User: Which surface of D,D-heptose 1,7-bisphosphate phosphatase does this minibinder cover?

The target sequence is MYKAFFLDRDGVINVDKSYVYKIEDFEFIDGVFATLKYIQSKGYKLFIITNQSGIGRGYYTIENFLELTSWMKAEFEKNEIKIEEVQYCPHAPEENCNCRKPKTGMIDNILKNYEIDLENSWFVGDKDSDIKCANSANIKNTVQVKSGQKFDENKSNAKYVLENIIELKKLV

The starting binder is QRYRLSEADRRRLREFFERLMERRFRRFRRRNGRRDSPERLRTRFENLLEIMINNGRFKSLEEALRTLRRVFERFAERL

This is the structural model for those sequences.
Amino acid sequence: MYKAFFLDRDGVINVDKSYVYKIEDFEFIDGVFATLKYIQSKGYKLFIITNQSGIGRGYYTIENFLELTSWMKAEFEKNEIKIEEVQYCPHAPEENCNCRKPKTGMIDNILKNYEIDLENSWFVGDKDSDIKCANSANIKNTVQVKSGQKFDENKSNAKYVLENIIELKKLV
Amino acid sequence: QRYRLSEADRRRLREFFERLMERRFRRFRRRNGRRDSPERLRTRFENLLEIMINNGRFKSLEEALRTLRRVFERFAERL
Repeated sequence: MYKAFFLDRDGVINVDKSYVYKIEDFEFIDGVFATLKYIQSKGYKLFIITNQSGIGRGYYTIENFLELTSWMKAEFEKNEIKIEEVQYCPHAPEENCNCRKPKTGMIDNILKNYEIDLENSWFVGDKDSDIKCANSANIKNTVQVKSGQKFDENKSNAKYVLENIIELKKLV
Repeated sequence: QRYRLSEADRRRLREFFERLMERRFRRFRRRNGRRDSPERLRTRFENLLEIMINNGRFKSLEEALRTLRRVFERFAERL
């Protein structure tokens, strides 16, 4: 049974620039490599859980997303960081799917292939919908970061509110 | 979301991927060996295949094969 980190992409791993789909526009958040390498060294498996509504809205294609994401994983691999799976939801909100956060379909897919100790696992996101998704999936350690979309810190349902992913070194 | 690739579909995707890689490794060696390593190229395309298989959100096997070929060919032409 594995302990894991479930990570949102935009605002957590990369700078949120709205509908980032080009490699040249993808900017890793400063310190993310060192932080993920540290977390991995503590025995955690890493997963990415990302809503990609730009595909369903027609702003970019599945091919654009696949190209960017395969490159992103390779950049992590250059630094000895393994992303076990990237799960994405391509749907626009009005498509009423089961995978778009806060629904848990993306996490459910991961749990089919991995026996995860949810009590000792973490979910890191920037939006309220990330925290709701994590809570619905029974992931114990929820983190909402201020490095992405703005939220009311006083109304957050996350176990921890951090400035950015780098601060996880204080907790893990 | 509606379509999940069956086990047989995943095998066909893998077989198709291996044929694409075999053709490109042969050509890559002939041109010159100084470009990005064949191992680095294979790593990026293995990542592509893993993302497609793990999510499985395609309407049909044919759509998945088209997607794989299109992305593969874009990367291969640049490298």

Advisor: It covers a target helix running from about Ile62 to Glu77, the neighboring strand from Glu85 to Cys89, and the loop beyond, mainly using its own second and third helices. All structures and outcomes here are a model's predictions, plausible but not verified by experiment.

User: What does Arg44Lys/Ile51Leu do to the binder?

Advisor: Computed binding goes down sharply. In the parent sequence, the best design so far, Arg44 rests on target Trp71, and Ile51 nestles among target Leu66, Thr69, Lys73 and Tyr88. Leucine branches differently and may fit there poorly, but the variant has no reliable pose and the two replacements cannot be separated.

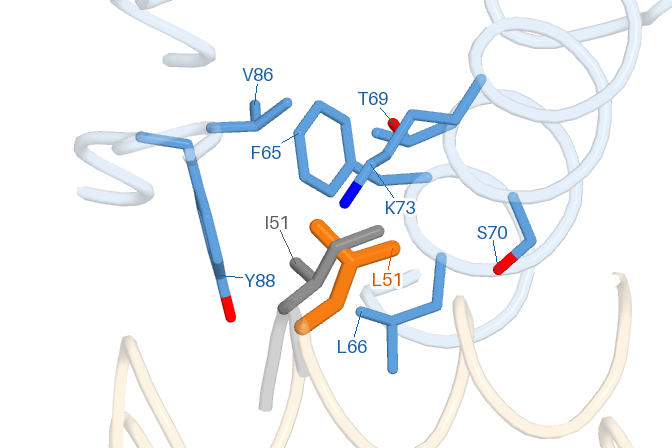
Ile51Leu near target Leu66, Thr69, Lys73 and Tyr88, with the old side chain gray, the new one orange and target residues blue. The close-ups each come from a single predicted structure, whose polar contacts are dashed; the text counts only contacts that most of the models share.

User: What about Asn55Val?

Advisor: Computed binding goes down a long way, and the model cannot place the binder with confidence. Asn55, at the end of the second helix, hydrogen bonds to the backbone of target Val86 and Tyr88. Valine's side chain cannot do this, so it probably leaves the strand's polar edge unsatisfied.

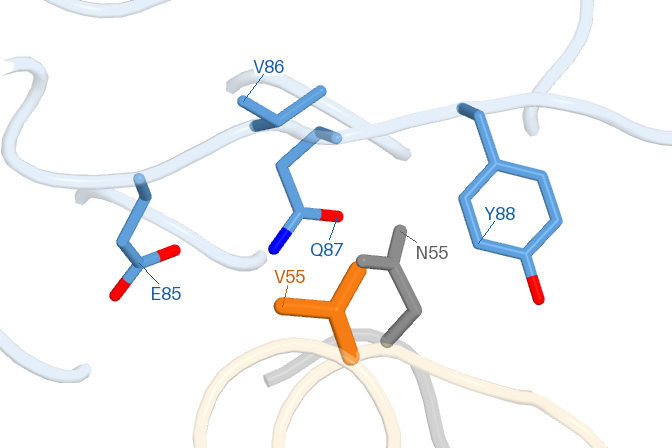
Asn55Val beside target Val86, Gln87 and Tyr88, with the variant laid onto the earlier pose.

User: And Leu48Asn?

Advisor: There is a large drop in computed binding, again without a trustworthy pose. Leu48, in the second helix, lies against target Leu66, and a polar amide is presumably a poor partner for that hydrophobic side chain.

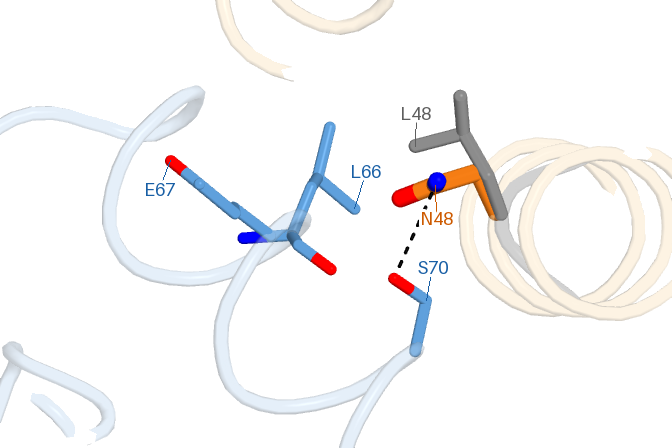
Leu48Asn near target Leu66, Glu67 and Ser70.

User: How does Gln1Leu fare?

Advisor: Computed binding is about the same. At the binder's N-terminus, glutamine only grazes target His91 and Cys97, and leucine makes no lasting contact, so little seems to be at stake. The parent sequence stays.

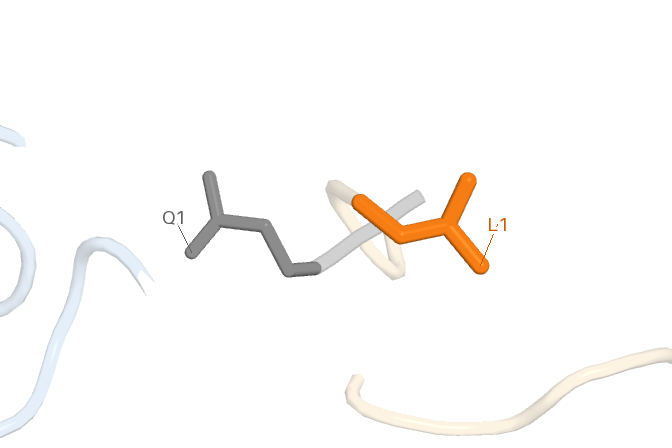
Gln1Leu, with the old binder laid onto the new pose and no target residue near enough to draw.

User: What happens with Arg44Gln/Asn47Leu?

Advisor: Computed binding goes down. Binder residue 44 moves from target Trp71 to Ser70 and Ala74. Also in the second helix, Leu47 touches target Lys73 and Ala74 but lacks the hydrogen bond Asn47 makes to target Glu77. That loss is a plausible cause, though either replacement could be responsible.

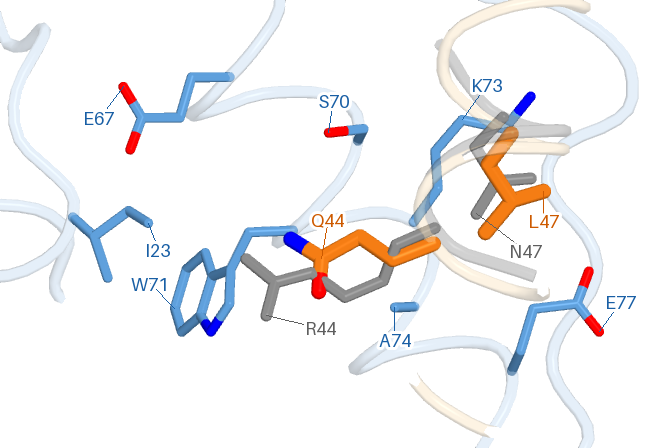
Arg44Gln/Asn47Leu among target Ser70, Trp71, Lys73, Ala74 and Glu77.

User: And Arg44Tyr/Asn55Ser?

Advisor: With this pair computed binding goes up, and the variant becomes the parent sequence. Tyr44 lies on target Ala74, where arginine leaned on Trp71. Ser55 gives up the bond to target Val86 but hydrogen bonds to Gln87 and the Tyr88 backbone, so unlike valine it still serves the strand's polar edge. Binder Arg4 loses its hydrogen bond to target Asn109. Neither replacement can be credited alone.

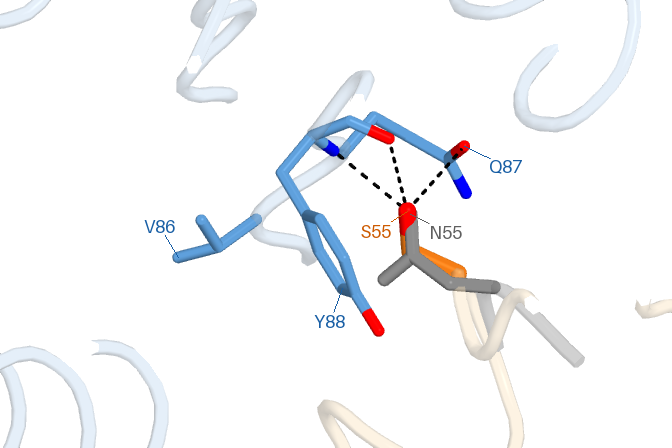
Asn55Ser beside target Val86, Gln87 and Tyr88.

User: What does Arg57His do?

Advisor: Computed binding goes up, and His57 is carried forward. In the loop after the second helix, both arginine and histidine hydrogen bond to the backbone of target Tyr88 and touch Pro90. Histidine trades contact with target Cys99 for packing on Tyr88, while binder Phe58 now reaches target Ile62. A compact ring may seat this loop better.

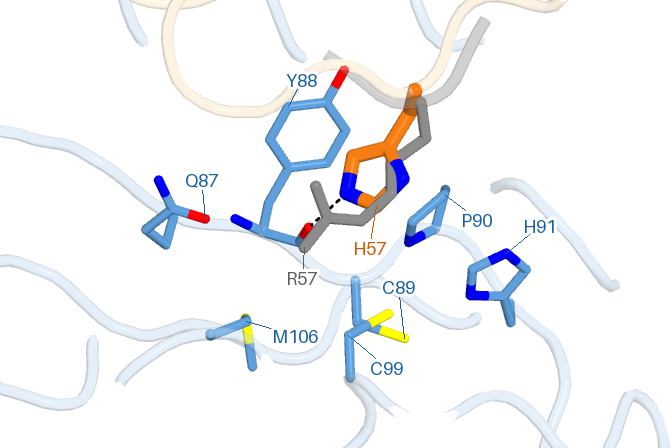
Arg57His near target Tyr88, Pro90 and Cys99.

User: How about Arg2Phe?

Advisor: It leaves computed binding essentially unchanged and is not kept. Near the binder's N-terminus, a hydrogen bond to target His91 gives way to packing against target Cys99, Gly105, Met106 and Asn109. The exchange may simply balance out.

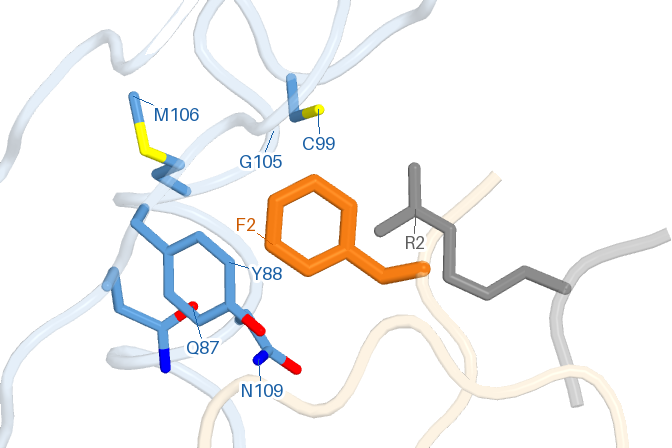
Arg2Phe near target Cys99, Gly105, Met106 and Asn109, with the old binder laid onto the new pose.

User: What comes of Asn47Glu/Phe75Glu?

Advisor: Computed binding goes down steeply. Glu47 puts a negative charge beside target Glu77, formerly a hydrogen-bond partner, and loses contact with Ser70. In the third helix, Glu75 puts another against target Glu67, where phenylalanine packed. Repulsion is a likely explanation, though each site's share is unknown.

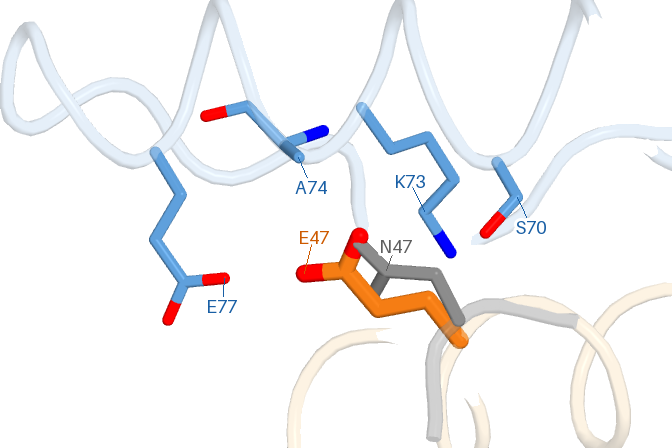
Asn47Glu near target Ser70, Lys73 and Glu77.

User: And Asn47Leu/Arg70Met?

Advisor: Down goes computed binding, by a wide margin. Leu47 again forfeits the hydrogen bond to target Glu77. Met70, in the binder's third helix, still touches target Glu63 but cannot form arginine's salt bridge. Both variants containing Leu47 lose ground, which casts suspicion on it without isolating it.

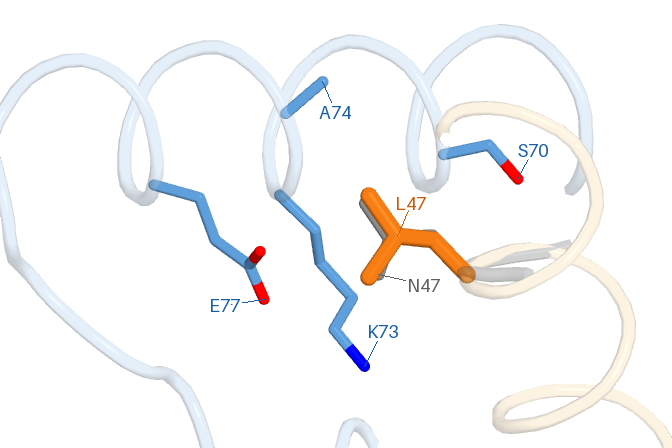
Asn47Leu near target Lys73, Ala74 and Glu77.

User: What does Arg74Met do?

Advisor: Computed binding goes up, so Met74 joins the parent sequence. This third-helix position exchanges a salt bridge to target Glu67 for packing on both Glu63 and Glu67, while binder Phe58 leaves target Ile62. Methionine may cover the glutamates' nonpolar stems well, and with binder Arg70 and Arg78 nearby, another positive charge may be dispensable.

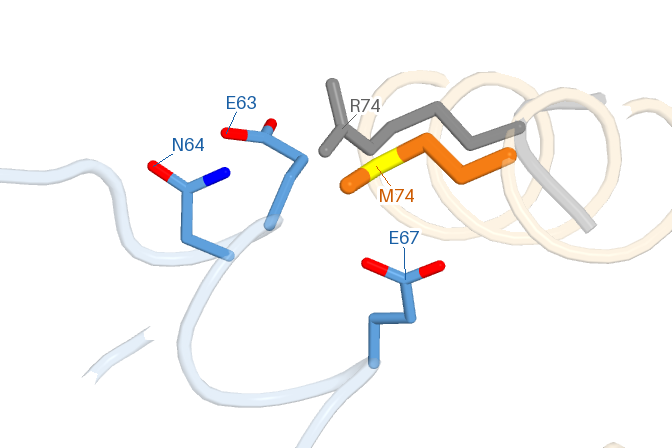
Arg74Met beside target Glu63, Asn64 and Glu67.

User: What about Asn54Thr/Phe75Leu?

Advisor: Computed binding holds level, and the parent sequence stays. Thr54, late in the second helix, keeps asparagine's packing on target Glu85 and backbone hydrogen bond to Gln87. Leu75, like phenylalanine, touches target Glu67 and Ser70. Elsewhere, binder Tyr44 bonds to target Lys78 and binder Phe58 regains target Ile62, but binder Ile51 loses target Tyr88.

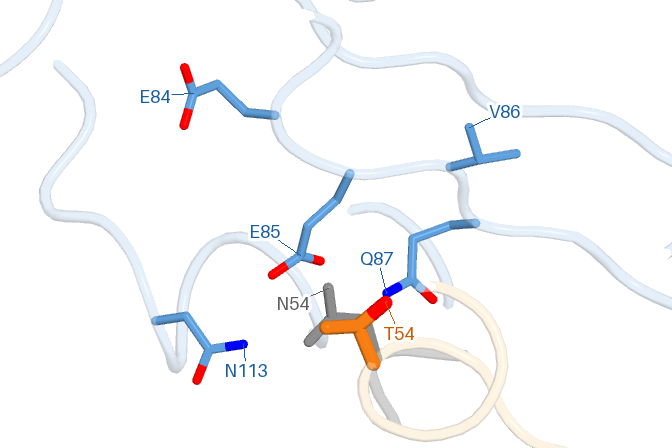
Asn54Thr near target Glu85, Val86 and Gln87.

User: And Asn54Thr alone?

Advisor: Again computed binding hardly moves, and the replacement is not kept. The same contacts persist at position 54, perhaps because a backbone hydrogen bond needs no particular side chain. Binder Ser55 loses its bonds to target Gln87 and Tyr88, and the contacts do not explain why that costs so little.

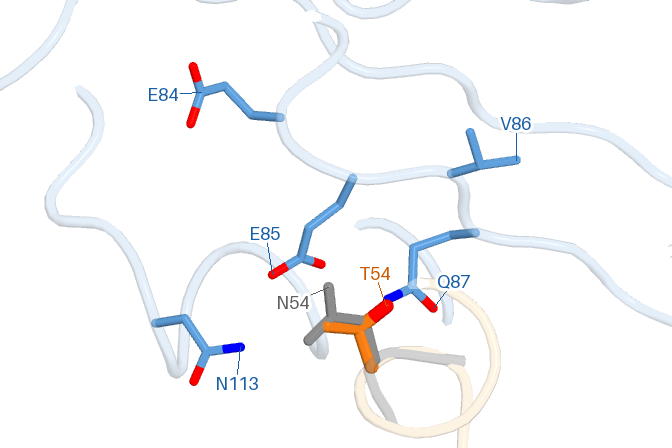
Asn54Thr as a single replacement, beside target Glu85 and Gln87.

User: How does Pro38Val/Phe75Leu compare?

Advisor: No real change in computed binding follows, so neither is adopted. Position 38, at the start of the second helix, has no persistent target contact with either residue. Leu75 again preserves packing on target Glu67 and Ser70, suggesting an aromatic ring is optional.

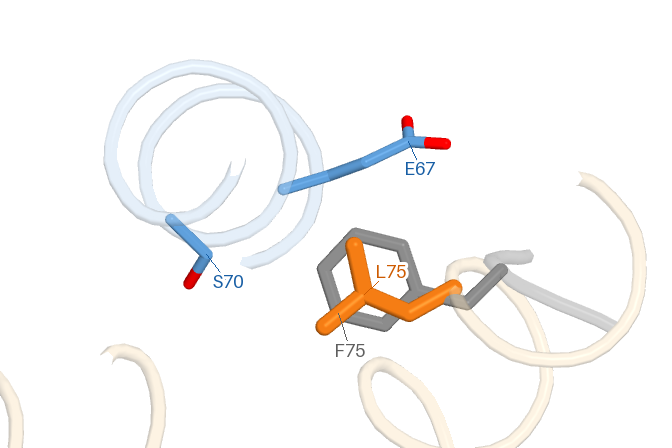
Phe75Leu against target Glu67 and Ser70.

User: What about Thr67Ile?

Advisor: Computed binding is much as before. In the binder's third helix, isoleucine keeps threonine's contact with target Glu63 and adds Ile62, but the extra hydrophobic contact brings no evident benefit. Threonine stays.

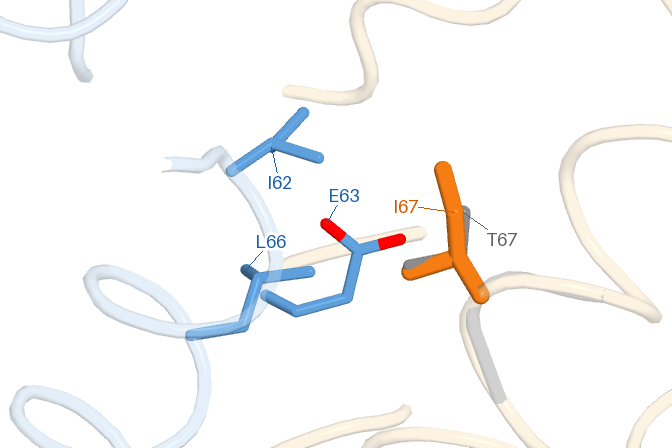
Thr67Ile near target Ile62, Glu63 and Leu66.

User: And Phe75Lys?

Advisor: Computed binding goes down. Despite its opposite charge, lysine only brushes target Glu67, and the packing on Ser70 is gone. Binder Tyr44 shifts from target Ala74 to Ser70, while binder Asn47 and Leu48 lose their hydrogen bonds to that serine. Hydrophobic bulk at 75 may help hold the neighboring helix in place.

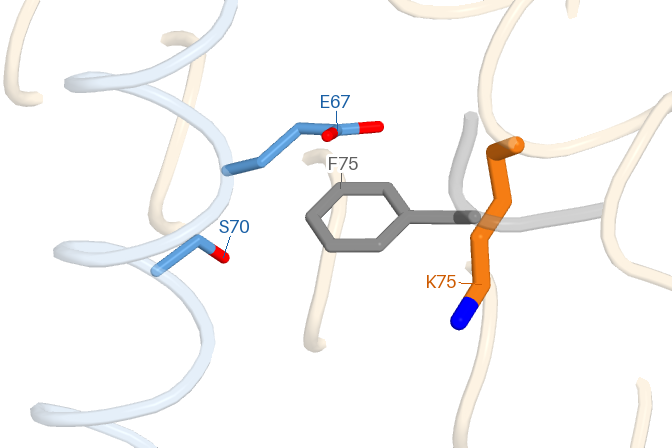
Phe75Lys near target Glu67 and Ser70.

User: What does Phe75Arg do?

Advisor: Here too computed binding goes down. Arginine only skims target Ile23, Glu67 and Trp71. Binder Tyr44 again leaves target Ala74, binder Asn47 loses its bond to the target Ser70 backbone, and binder Arg78 comes off target Ile23. Taken with the other replacements at 75, this suggests that nonpolar packing suits the site better than charge.

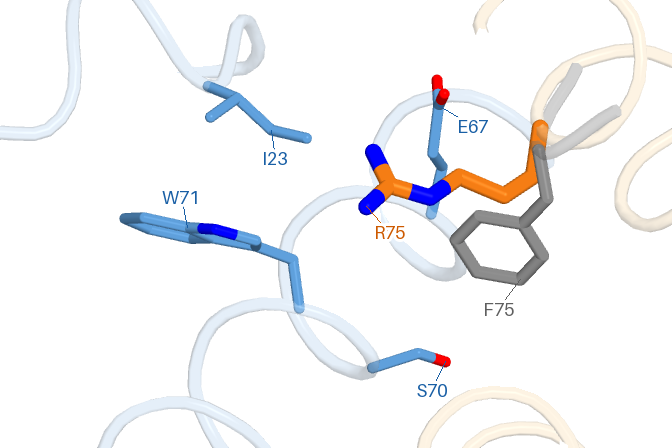
Phe75Arg near target Ile23, Glu67, Ser70 and Trp71.

User: Which design is best overall, and what does this target want from a binder?

Advisor: The best carries Arg44Tyr/Asn55Ser/Arg57His/Arg74Met. Its computed binding is far above the starting design's, and its interface is predicted with confidence.

Its sequence is QRYRLSEADRRRLREFFERLMERRFRRFRRRNGRRDSPERLRTYFENLLEIMINSGHFKSLEEALRTLRRVFEMFAERL

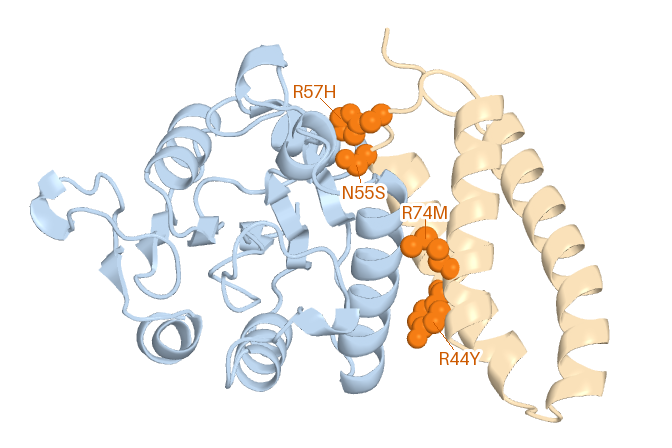
The whole final complex, with the target pale blue, the binder pale orange and side chains that differ from the start as orange spheres.

On the second helix, the predictions favor hydrophobic residues around target Leu66, with binder Leu48 and probably Ile51 left intact. They favor a neutral hydrogen-bonding residue at binder position 47, facing target Ser70 and Glu77. Binder Glu50 pairs with target Lys73, though it is never varied.

Along the target strand, they favor a small polar side chain at binder position 55 and histidine at 57, against target Tyr88 and Pro90. Ser55 helps in combination with Tyr44, which covers target Trp71 and Ala74 in the final model.

On the third helix, they favor nonpolar packing from Met74 and from phenylalanine or leucine at 75. These are flanked by binder Arg70, paired with target Glu63, and binder Arg78, paired with target Glu24 and Glu67. The replacements tried at binder positions 1, 2, 38, 54 and 67 make little difference.

The predictions argue against asparagine at binder position 48, valine at 55 and charge at 75, and, on evidence from paired replacements only, against leucine or glutamate at 47.